A binder for this site faces a mixed chemical problem: it must meet a surface rich in acidic side chains while also fitting against exposed aromatic and other nonpolar groups. The target is a DUF4259 domain-containing protein from Actinomycetes, and the starting design is a helical minibinder of 81 residues.

Target sequence: MGTWGIGHFDNDEAADSANELDDLPAGERGALIRTTLEAAAGNSGYLEAPEGMLAVAVAALVASQVPGGDPVDESYGPEEPIPVLPTELRALAVRAIDRALAEKSELDELWEEPDRPSWLAELDRLREVPATA

Starting binder: PRLGLFSYIIYQAFEAADKIEDPEERKKVVKETMEKLIAKVEDPRNKRKALKILEDILSDAQRFRISPRMRRMFKAKLAAQ

Backbone model:
Amino acid sequence: MGTWGIGHFDNDEAADSANELDDLPAGERGALIRTTLEAAAGNSGYLEAPEGMLAVAVAALVASQVPGGDPVDESYGPEEPIPVLPTELRALAVRAIDRALAEKSELDELWEEPDRPSWLAELDRLREVPATA
Amino acid sequence: PRLGLFSYIIYQAFEAADKIEDPEERKKVVKETMEKLIAKVEDPRNKRKALKILEDILSDAQRFRISPRMRRMFKAKLAAQ
Repeated sequence: MGTWGIGHFDNDEAADSANELDDLPAGERGALIRTTLEAAAGNSGYLEAPEGMLAVAVAALVASQVPGGDPVDESYGPEEPIPVLPTELRALAVRAIDRALAEKSELDELWEEPDRPSWLAELDRLREVPATA
Repeated sequence: PRLGLFSYIIYQAFEAADKIEDPEERKKVVKETMEKLIAKVEDPRNKRKALKILEDILSDAQRFRISPRMRRMFKAKLAAQ
């Protein structure tokens, strides 16, 4: 697991997932996004950092489609368009973000001072978009 | 969990520059090391992403960071492999 910034795609896991999404037929991309979010949101055990990082990254893709949401700002995201995602993925994205910030989350444990406040602020901004739509 | 491609390239560059005190010389070593490793990347998408990482490092962007925890983790993973 490696991270070079606080952006949601500033890590190897998310950058690899972006390539995987680009390789899928356009109609299958939503299913991968849903499965990734479900794996994190539904994990009642220990959430490994790769799963948390993937969930945050695809949550950013969901948020980018919400009216008023920011486009994915990182150069490391998918190059191919993501078809319009089902609106129920917005609530799922919020649950996945909340799971990544909860106890038993390796991603949450790895973000320490001094960068933790900046990282938390970015996740809070990300969470607001699908939560208020 | 193996060290990913981009983290490997970044780690190698910063390790190569680790003991260099002069900031301009450090930038040169990071640039040269990354360029050599990027030249070996076969997937053009990954090559573009690695070049963007290099561009961000060289621009001295305040938000671009390799945390001490990330460095410890890279060293531990490389030792375990």

Every structure here is predicted, and every verdict on binding is computed from those structures rather than measured. Each trial makes one swap in the binder and compares it with the current lead, which at first is the starting design.

## Trial 1: Phe74

Phe74, in the binder's fourth helix, rests against the target's Gly2. Is there any binding penalty from swapping phenylalanine 74 to leucine?

Yes, the prediction is a penalty. Leucine touches the target's Met1 instead, and the binder's Arg69 loses target Leu110, although binder Ser7 picks up Gly2. A flat ring may cover the exposed backbone of a glycine better than a branched side chain does.

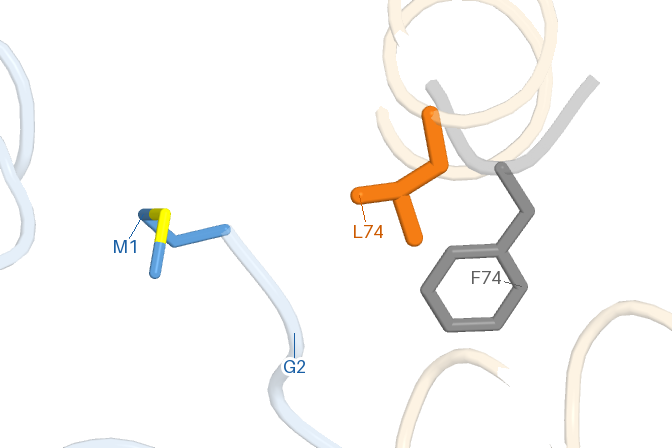
Phenylalanine 74 to leucine beside target Met1 and Gly2, with the old side chain gray, the new one orange and target residues blue. Dashes in these pictures mark polar contacts in a single prediction; the text counts only contacts that most of the models share.

## Trial 2: Met73

Next door, the binder's Met73 lies against target Met1. How does methionine 73 to tyrosine rate as a change to predicted binding?

Neutral, most likely. The tyrosine settles on target Leu110 and binder Phe74 reaches target Thr3, while the backbone hydrogen bond between binder Arg65 and target Trp4 disappears. Gains and losses appear to cancel, and methionine stays.

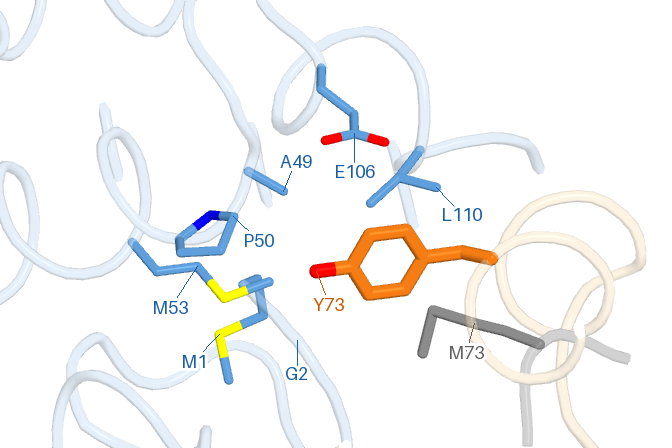
Methionine 73 to tyrosine, with target residues including Met1, Met53 and Leu110.

## Trial 3: Lys52

Lys52, in the binder's third helix, leans on Ser75 and Tyr76 in a target loop. Does lysine 52 to proline strengthen or weaken the modelled complex?

It weakens it. Proline makes no lasting contact, and the binder docks in a different pose. Proline lacks both lysine's reach and the backbone NH that a helix needs, so lost packing and a disturbed helix may each contribute.

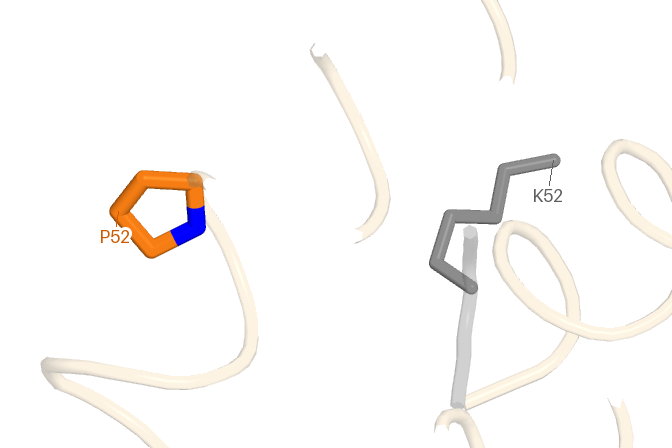
Lysine 52 to proline, with the old binder superimposed on the new pose.

## Trial 4: Arg63

Arg63, in the binder's fourth helix, forms a salt bridge with target Asp10. Is arginine 63 to leucine a gain, a loss or neutral for predicted binding?

Neutral. Leucine finds no stable partner, and binder Arg65 loses its backbone hydrogen bond to target Trp4. The salt bridge seems dispensable, perhaps because water competes well for exposed charges. The current lead keeps arginine.

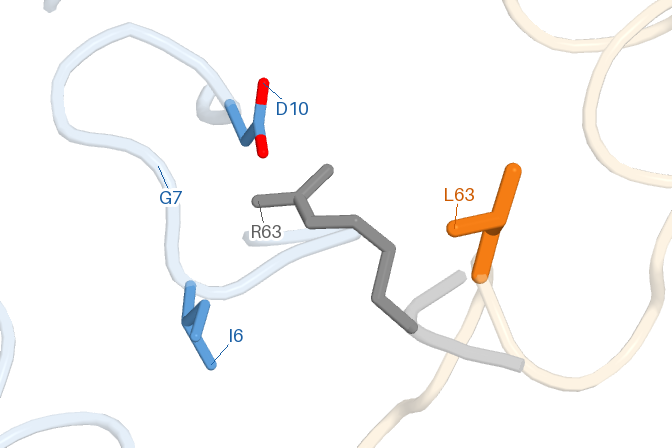
Arginine 63 to leucine near target Ile6, Gly7 and Asp10.

## Trial 5: Ser7

Ser7, in the binder's first helix, hydrogen bonds to target Asp12 through both backbone and side chain. Does serine 7 to threonine carry a binding penalty?

None is predicted, and no bonus either. Threonine preserves the bonds to Asp12 and adds a contact with target Gly2, while binder Arg65 stops packing against target Asp115. The shared hydroxyl probably lets either residue do the job, and serine remains.

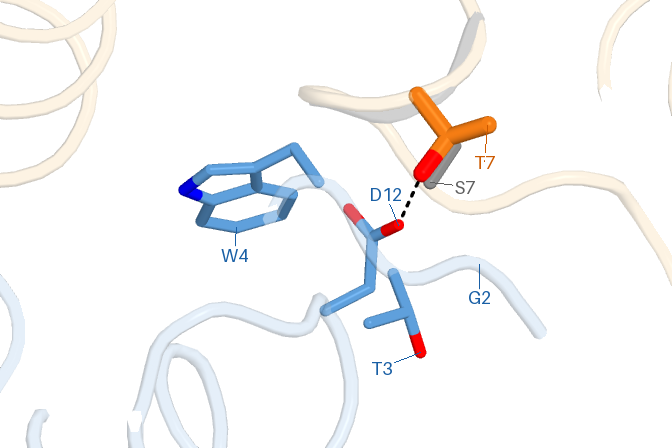
Serine 7 to threonine among target Gly2, Thr3, Trp4 and Asp12.

## Trial 6: Ile53

Ile53, in the binder's third helix, sits against the rings of target Trp4 and Tyr76. How should we rate isoleucine 53 to alanine for predicted binding?

Harmful, most likely. Alanine still touches Trp4 but trades packing on Tyr76 for a backbone hydrogen bond. Binder Arg65 also loses its backbone bond to Trp4, and binder Met70 leaves target Thr3. A methyl group is probably too small to fill the space beside these rings.

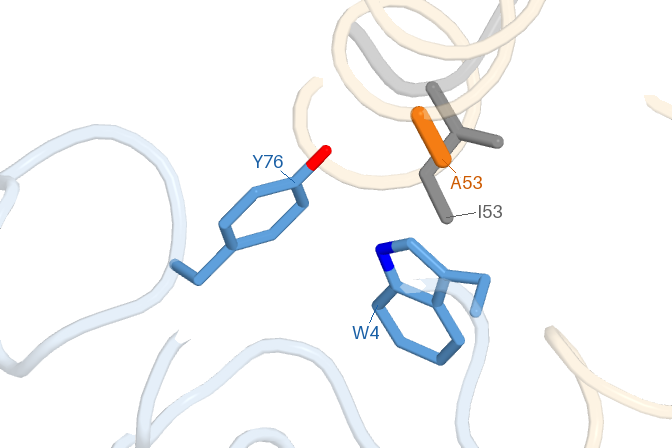
Isoleucine 53 to alanine beside target Trp4 and Tyr76.

## Trial 7: Met70

Met70, in the binder's fourth helix, contacts target Gly2 and Thr3. Is the complex expected to be stronger or weaker with methionine 70 to glutamate?

Neither. Glutamate keeps Gly2 and exchanges Thr3 for target Leu110, while new contacts elsewhere include a backbone hydrogen bond from binder Gly4 to target Asp12. These may offset the cost of placing a charge by a nonpolar surface. The swap is not kept.

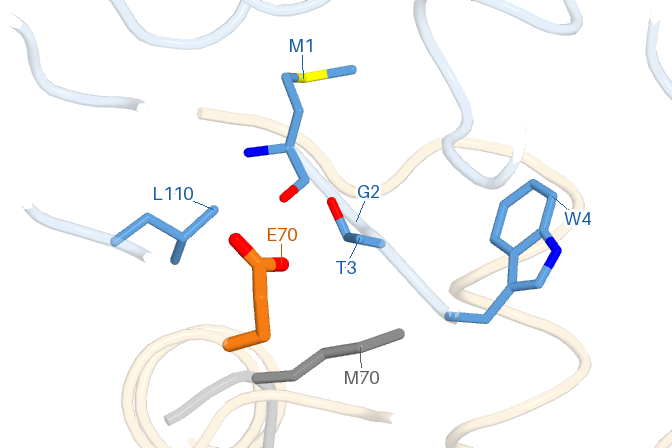
Methionine 70 to glutamate near target Gly2, Thr3 and Leu110.

## Trial 8: Arg63

The binder's Arg63 pairs with target Asp10, and arginine 63 to glutamate reverses its charge. Does the prediction call this a gain, a loss or neutral?

Neutral. Glutamate holds no steady contact and the pose shifts. Binder Phe64 and Arg65 let go of target Trp4, while binder Arg69 gains hydrogen bonds to the target backbone at Gly2 and Thr3. As with leucine, the Asp10 bridge looks optional, though the rearrangement may be compensating here. Arginine stays.

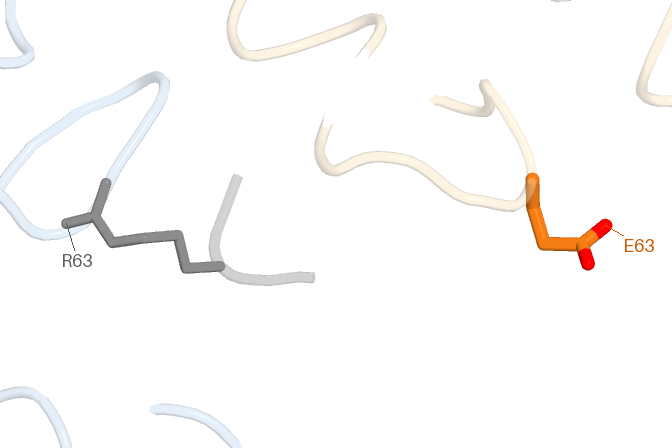
Arginine 63 to glutamate, with the old binder superimposed on the new pose.

## Trial 9: Lys49

Lys49, in the binder's third helix, hydrogen bonds to the target's Asn19 and Ala15 backbone, and lies against its Tyr76. Is there a binding penalty for lysine 49 to serine?

Yes, a large one is predicted. The variant yields no reliable pose, so its contacts cannot be read. Serine is probably far too short to replace a side chain whose carbons cover an aromatic ring while its amine reaches polar partners beyond.

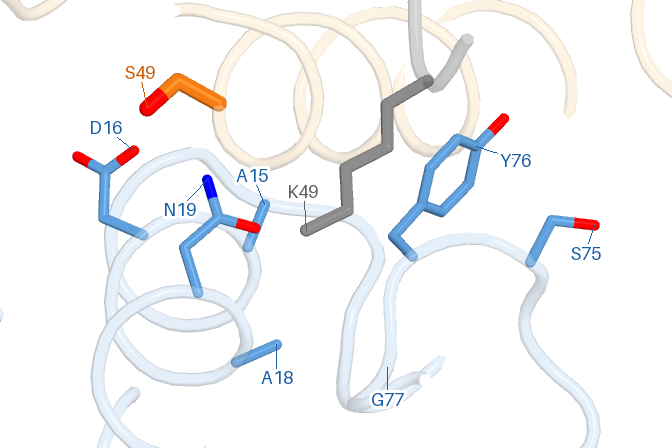
Lysine 49 to serine, placed on the earlier design's pose near target Ala15, Asn19 and Tyr76.

## Trial 10: Ile53

The binder's Ile53 packs against target Trp4 and Tyr76, and isoleucine 53 to leucine changes its branching but not its size. How does this rate for predicted binding?

Harmful, most likely. Leucine touches both rings and gains a backbone hydrogen bond to Tyr76, and binder Gly4 and Ser7 add contacts too. None of this explains the loss. Taken with alanine, it suggests that shape matters here as well as bulk.

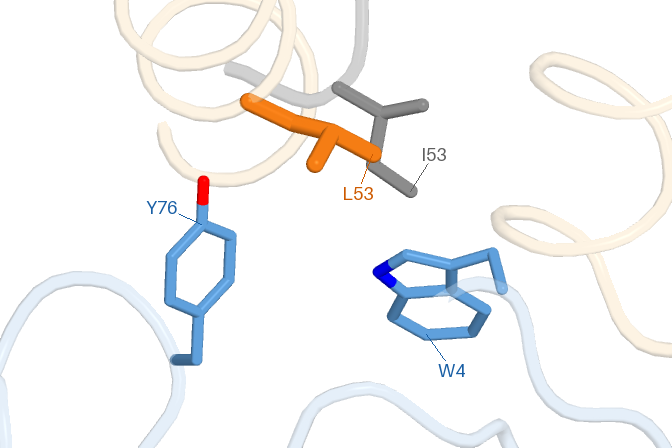
Isoleucine 53 to leucine beside target Trp4 and Tyr76.

## Trial 11: Pro1

Pro1, in the loop that begins the binder, has no regular contact with the target. Does proline 1 to serine strengthen or weaken the predicted complex?

It strengthens it, and this variant becomes the current lead. Serine has no stable contact either, but binder Ser7 now engages target Gly2 and the Thr3 backbone, and binder Arg63 forms a backbone hydrogen bond with target Ile6. A more flexible terminus may help the binder settle. The cause is uncertain, since the same Ser7 contacts accompany the loss in trial 10.

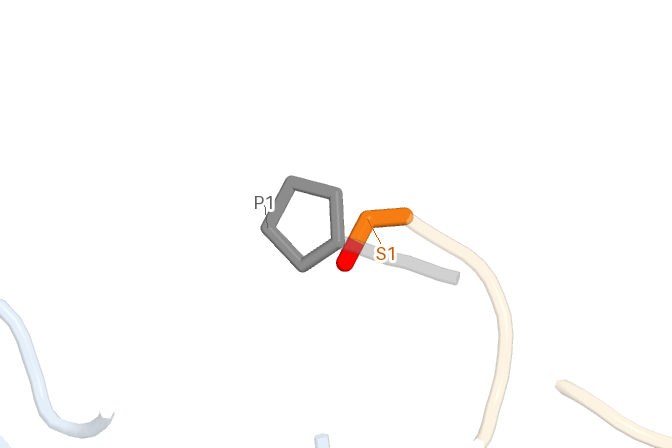
Proline 1 to serine, with no target residue near enough to show.

## Trial 12: Arg48

Arg48, in the binder's third helix, makes a salt bridge with target Glu79. Would you label arginine 48 to glutamine a predicted gain, a loss or neutral?

Neutral. Glutamine makes no persistent contact, and binder Lys49 slips off target Tyr76. This bridge, too, seems to contribute little, at least when another flexible polar residue takes the position. Arginine is retained.

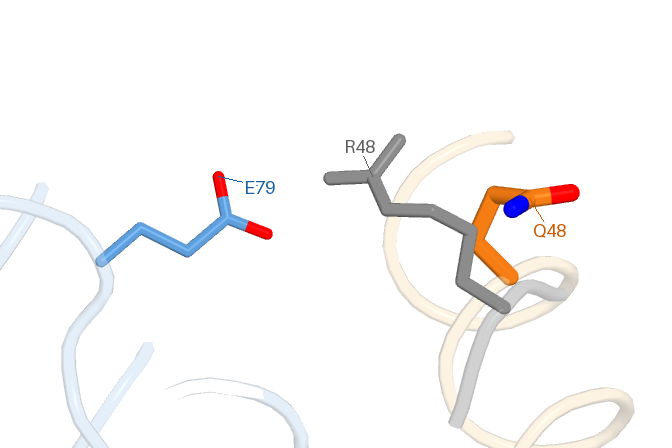
Arginine 48 to glutamine beside target Glu79.

## Trial 13: Met70

In the current lead, the binder's Met70 rests on target Thr3, Leu110 and Trp111. Is there any binding cost to methionine 70 to tryptophan?

None; the prediction is a bonus, and the swap joins the current lead. Tryptophan keeps those partners and also reaches the target's Met53 and Leu107, while binder Gly4 gains a backbone hydrogen bond with target Met1. The broad indole probably fills a hydrophobic patch that methionine and glutamate only partly cover.

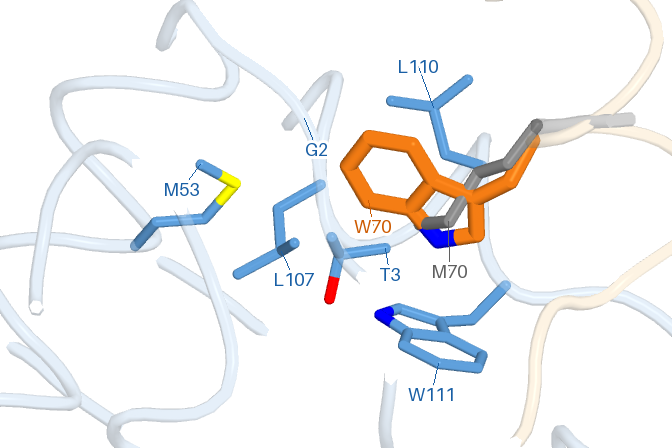
Methionine 70 to tryptophan among target Thr3, Met53, Leu107, Leu110 and Trp111.

## Trial 14: Ile53

The binder's Ile53 still lies against target Trp4 and Tyr76. How does isoleucine 53 to methionine rate for predicted binding?

Very harmful, most likely. Methionine touches both rings and adds a backbone hydrogen bond to Tyr76, but binder Arg63 loses its packing on Tyr76, as does binder Arg65 on target Asp115. These changes hardly account for so large a drop. Since alanine and leucine also lose, isoleucine's compact shape, branched close to the backbone, may be what fits.

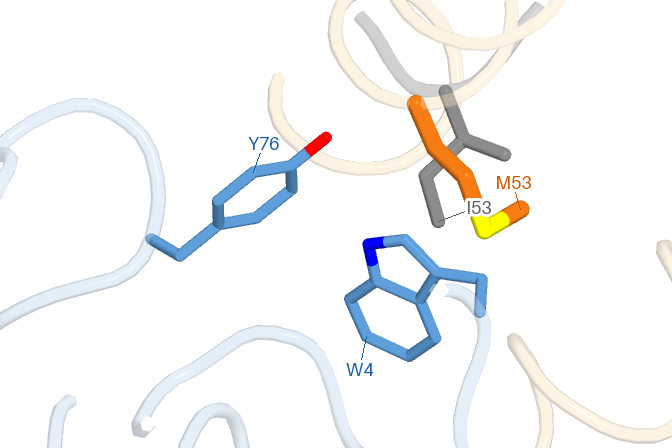
Isoleucine 53 to methionine beside target Trp4 and Tyr76.

## Trial 15: Arg48

The binder's Arg48 reaches out to target Glu79. Does arginine 48 to tyrosine strengthen or weaken the computed complex?

It weakens it greatly, leaving no trustworthy pose. Losing the salt bridge is unlikely to be the whole reason, because glutamine loses it without a predicted cost. A stiff, bulky ring may fit poorly beside the target loop that carries Tyr76 and Glu79.

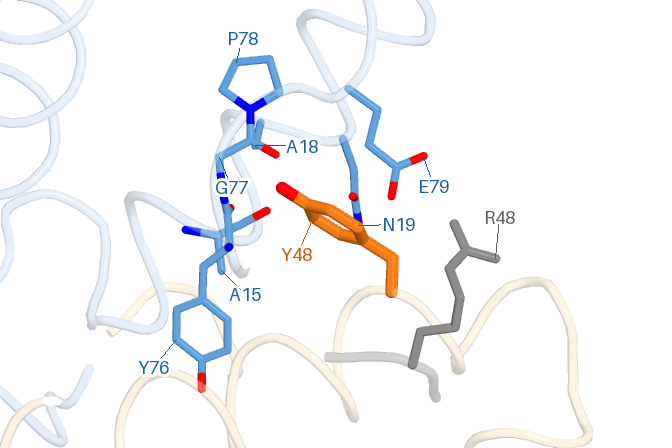
Arginine 48 to tyrosine, placed on the earlier design's pose near target Asn19, Tyr76, Pro78 and Glu79.

## Trial 16: Asp43

Asp43, in the loop before the binder's third helix, only grazes target Asn19. Is aspartate 43 to glutamate a gain, a loss or neutral in predicted binding?

A large loss, with no dependable pose. So faint a contact does not explain it. Aspartate often caps the start of a helix, a job the longer glutamate does poorly, so the swap may unsettle binder Arg45, Asn46 and Lys49, which all meet target Asn19.

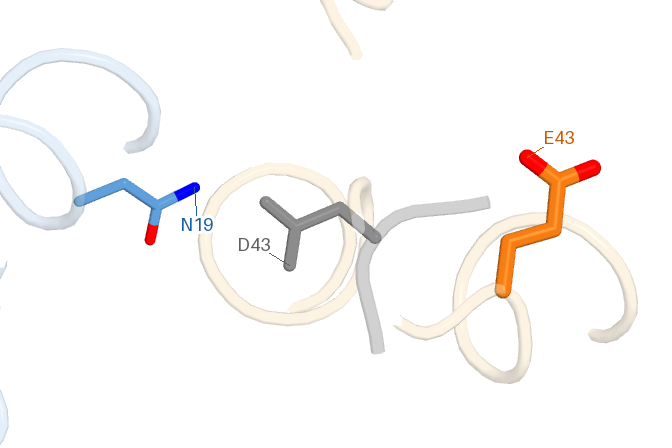
Aspartate 43 to glutamate, placed on the earlier design's pose beside target Asn19.

## Trial 17: Pro68

Pro68, in the binder's fourth helix, touches target Pro114. Does proline 68 to leucine bring a binding penalty?

No, a bonus is predicted, and the swap is kept. Leucine itself has no lasting contact, but binder Gln62 now hydrogen bonds to target Asp115 and Ser118, and binder Arg45 gains a hydrogen bond to target Asn19. Binder Gly4 and Ser7 give up contacts with the start of the target chain. The benefit is probably indirect, with leucine letting the helix adjust where proline constrains it.

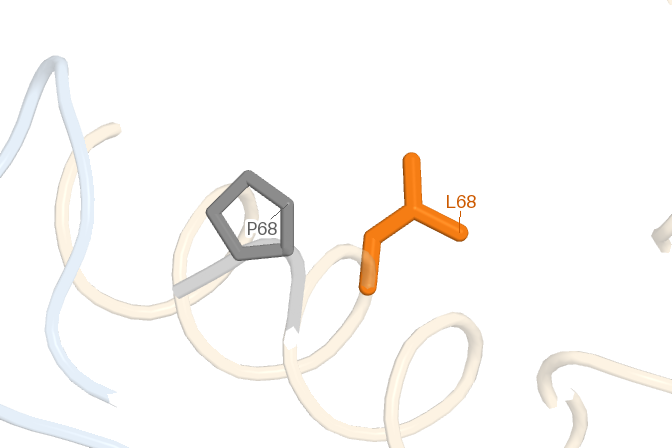
Proline 68 to leucine, with the old binder superimposed on the new pose.

## What this target wants

The best design combines proline 1 to serine, methionine 70 to tryptophan and proline 68 to leucine. Its predicted binding is far better than the starting design's, and its interface is modelled with confidence.

Final binder: SRLGLFSYIIYQAFEAADKIEDPEERKKVVKETMEKLIAKVEDPRNKRKALKILEDILSDAQRFRISLRWRRMFKAKLAAQ

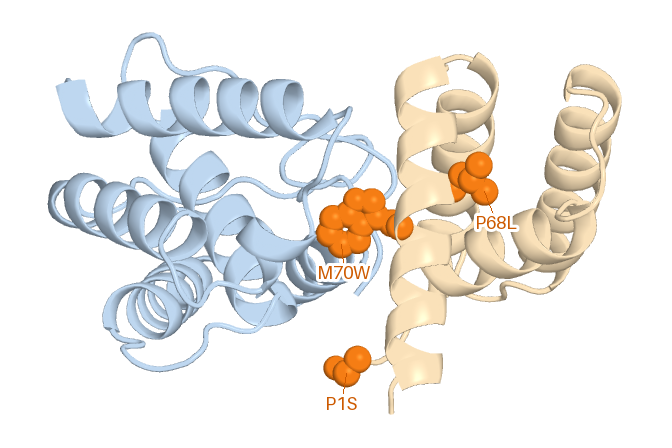
The final complex, with the target pale blue, the binder pale orange and the side chains that differ from the start shown as orange spheres.

The predictions favor well-fitted nonpolar side chains: binder Ile53 against target Trp4 and Tyr76, and binder Trp70 on the patch around target Met53, Leu110 and Trp111. Binder Phe6, Ile10, Ile57 and Ile66 also surround target Trp4, though no swap tests them. At binder position 74, phenylalanine is preferred to leucine.

Among the binder's polar residues, the predictions favor a long Lys49 spanning target Tyr76 and Asn19, with Asp43 left in place before its helix. Serine and threonine serve equally at position 7, facing target Asp12. The salt bridges from binder Arg48 and Arg63 each look expendable, while replacing the prolines at binder positions 1 and 68 appears to help indirectly.

The predictions argue against shortening binder Lys49, lengthening Asp43, placing tyrosine at 48 or proline at 52, and exchanging Ile53 even for a close nonpolar relative.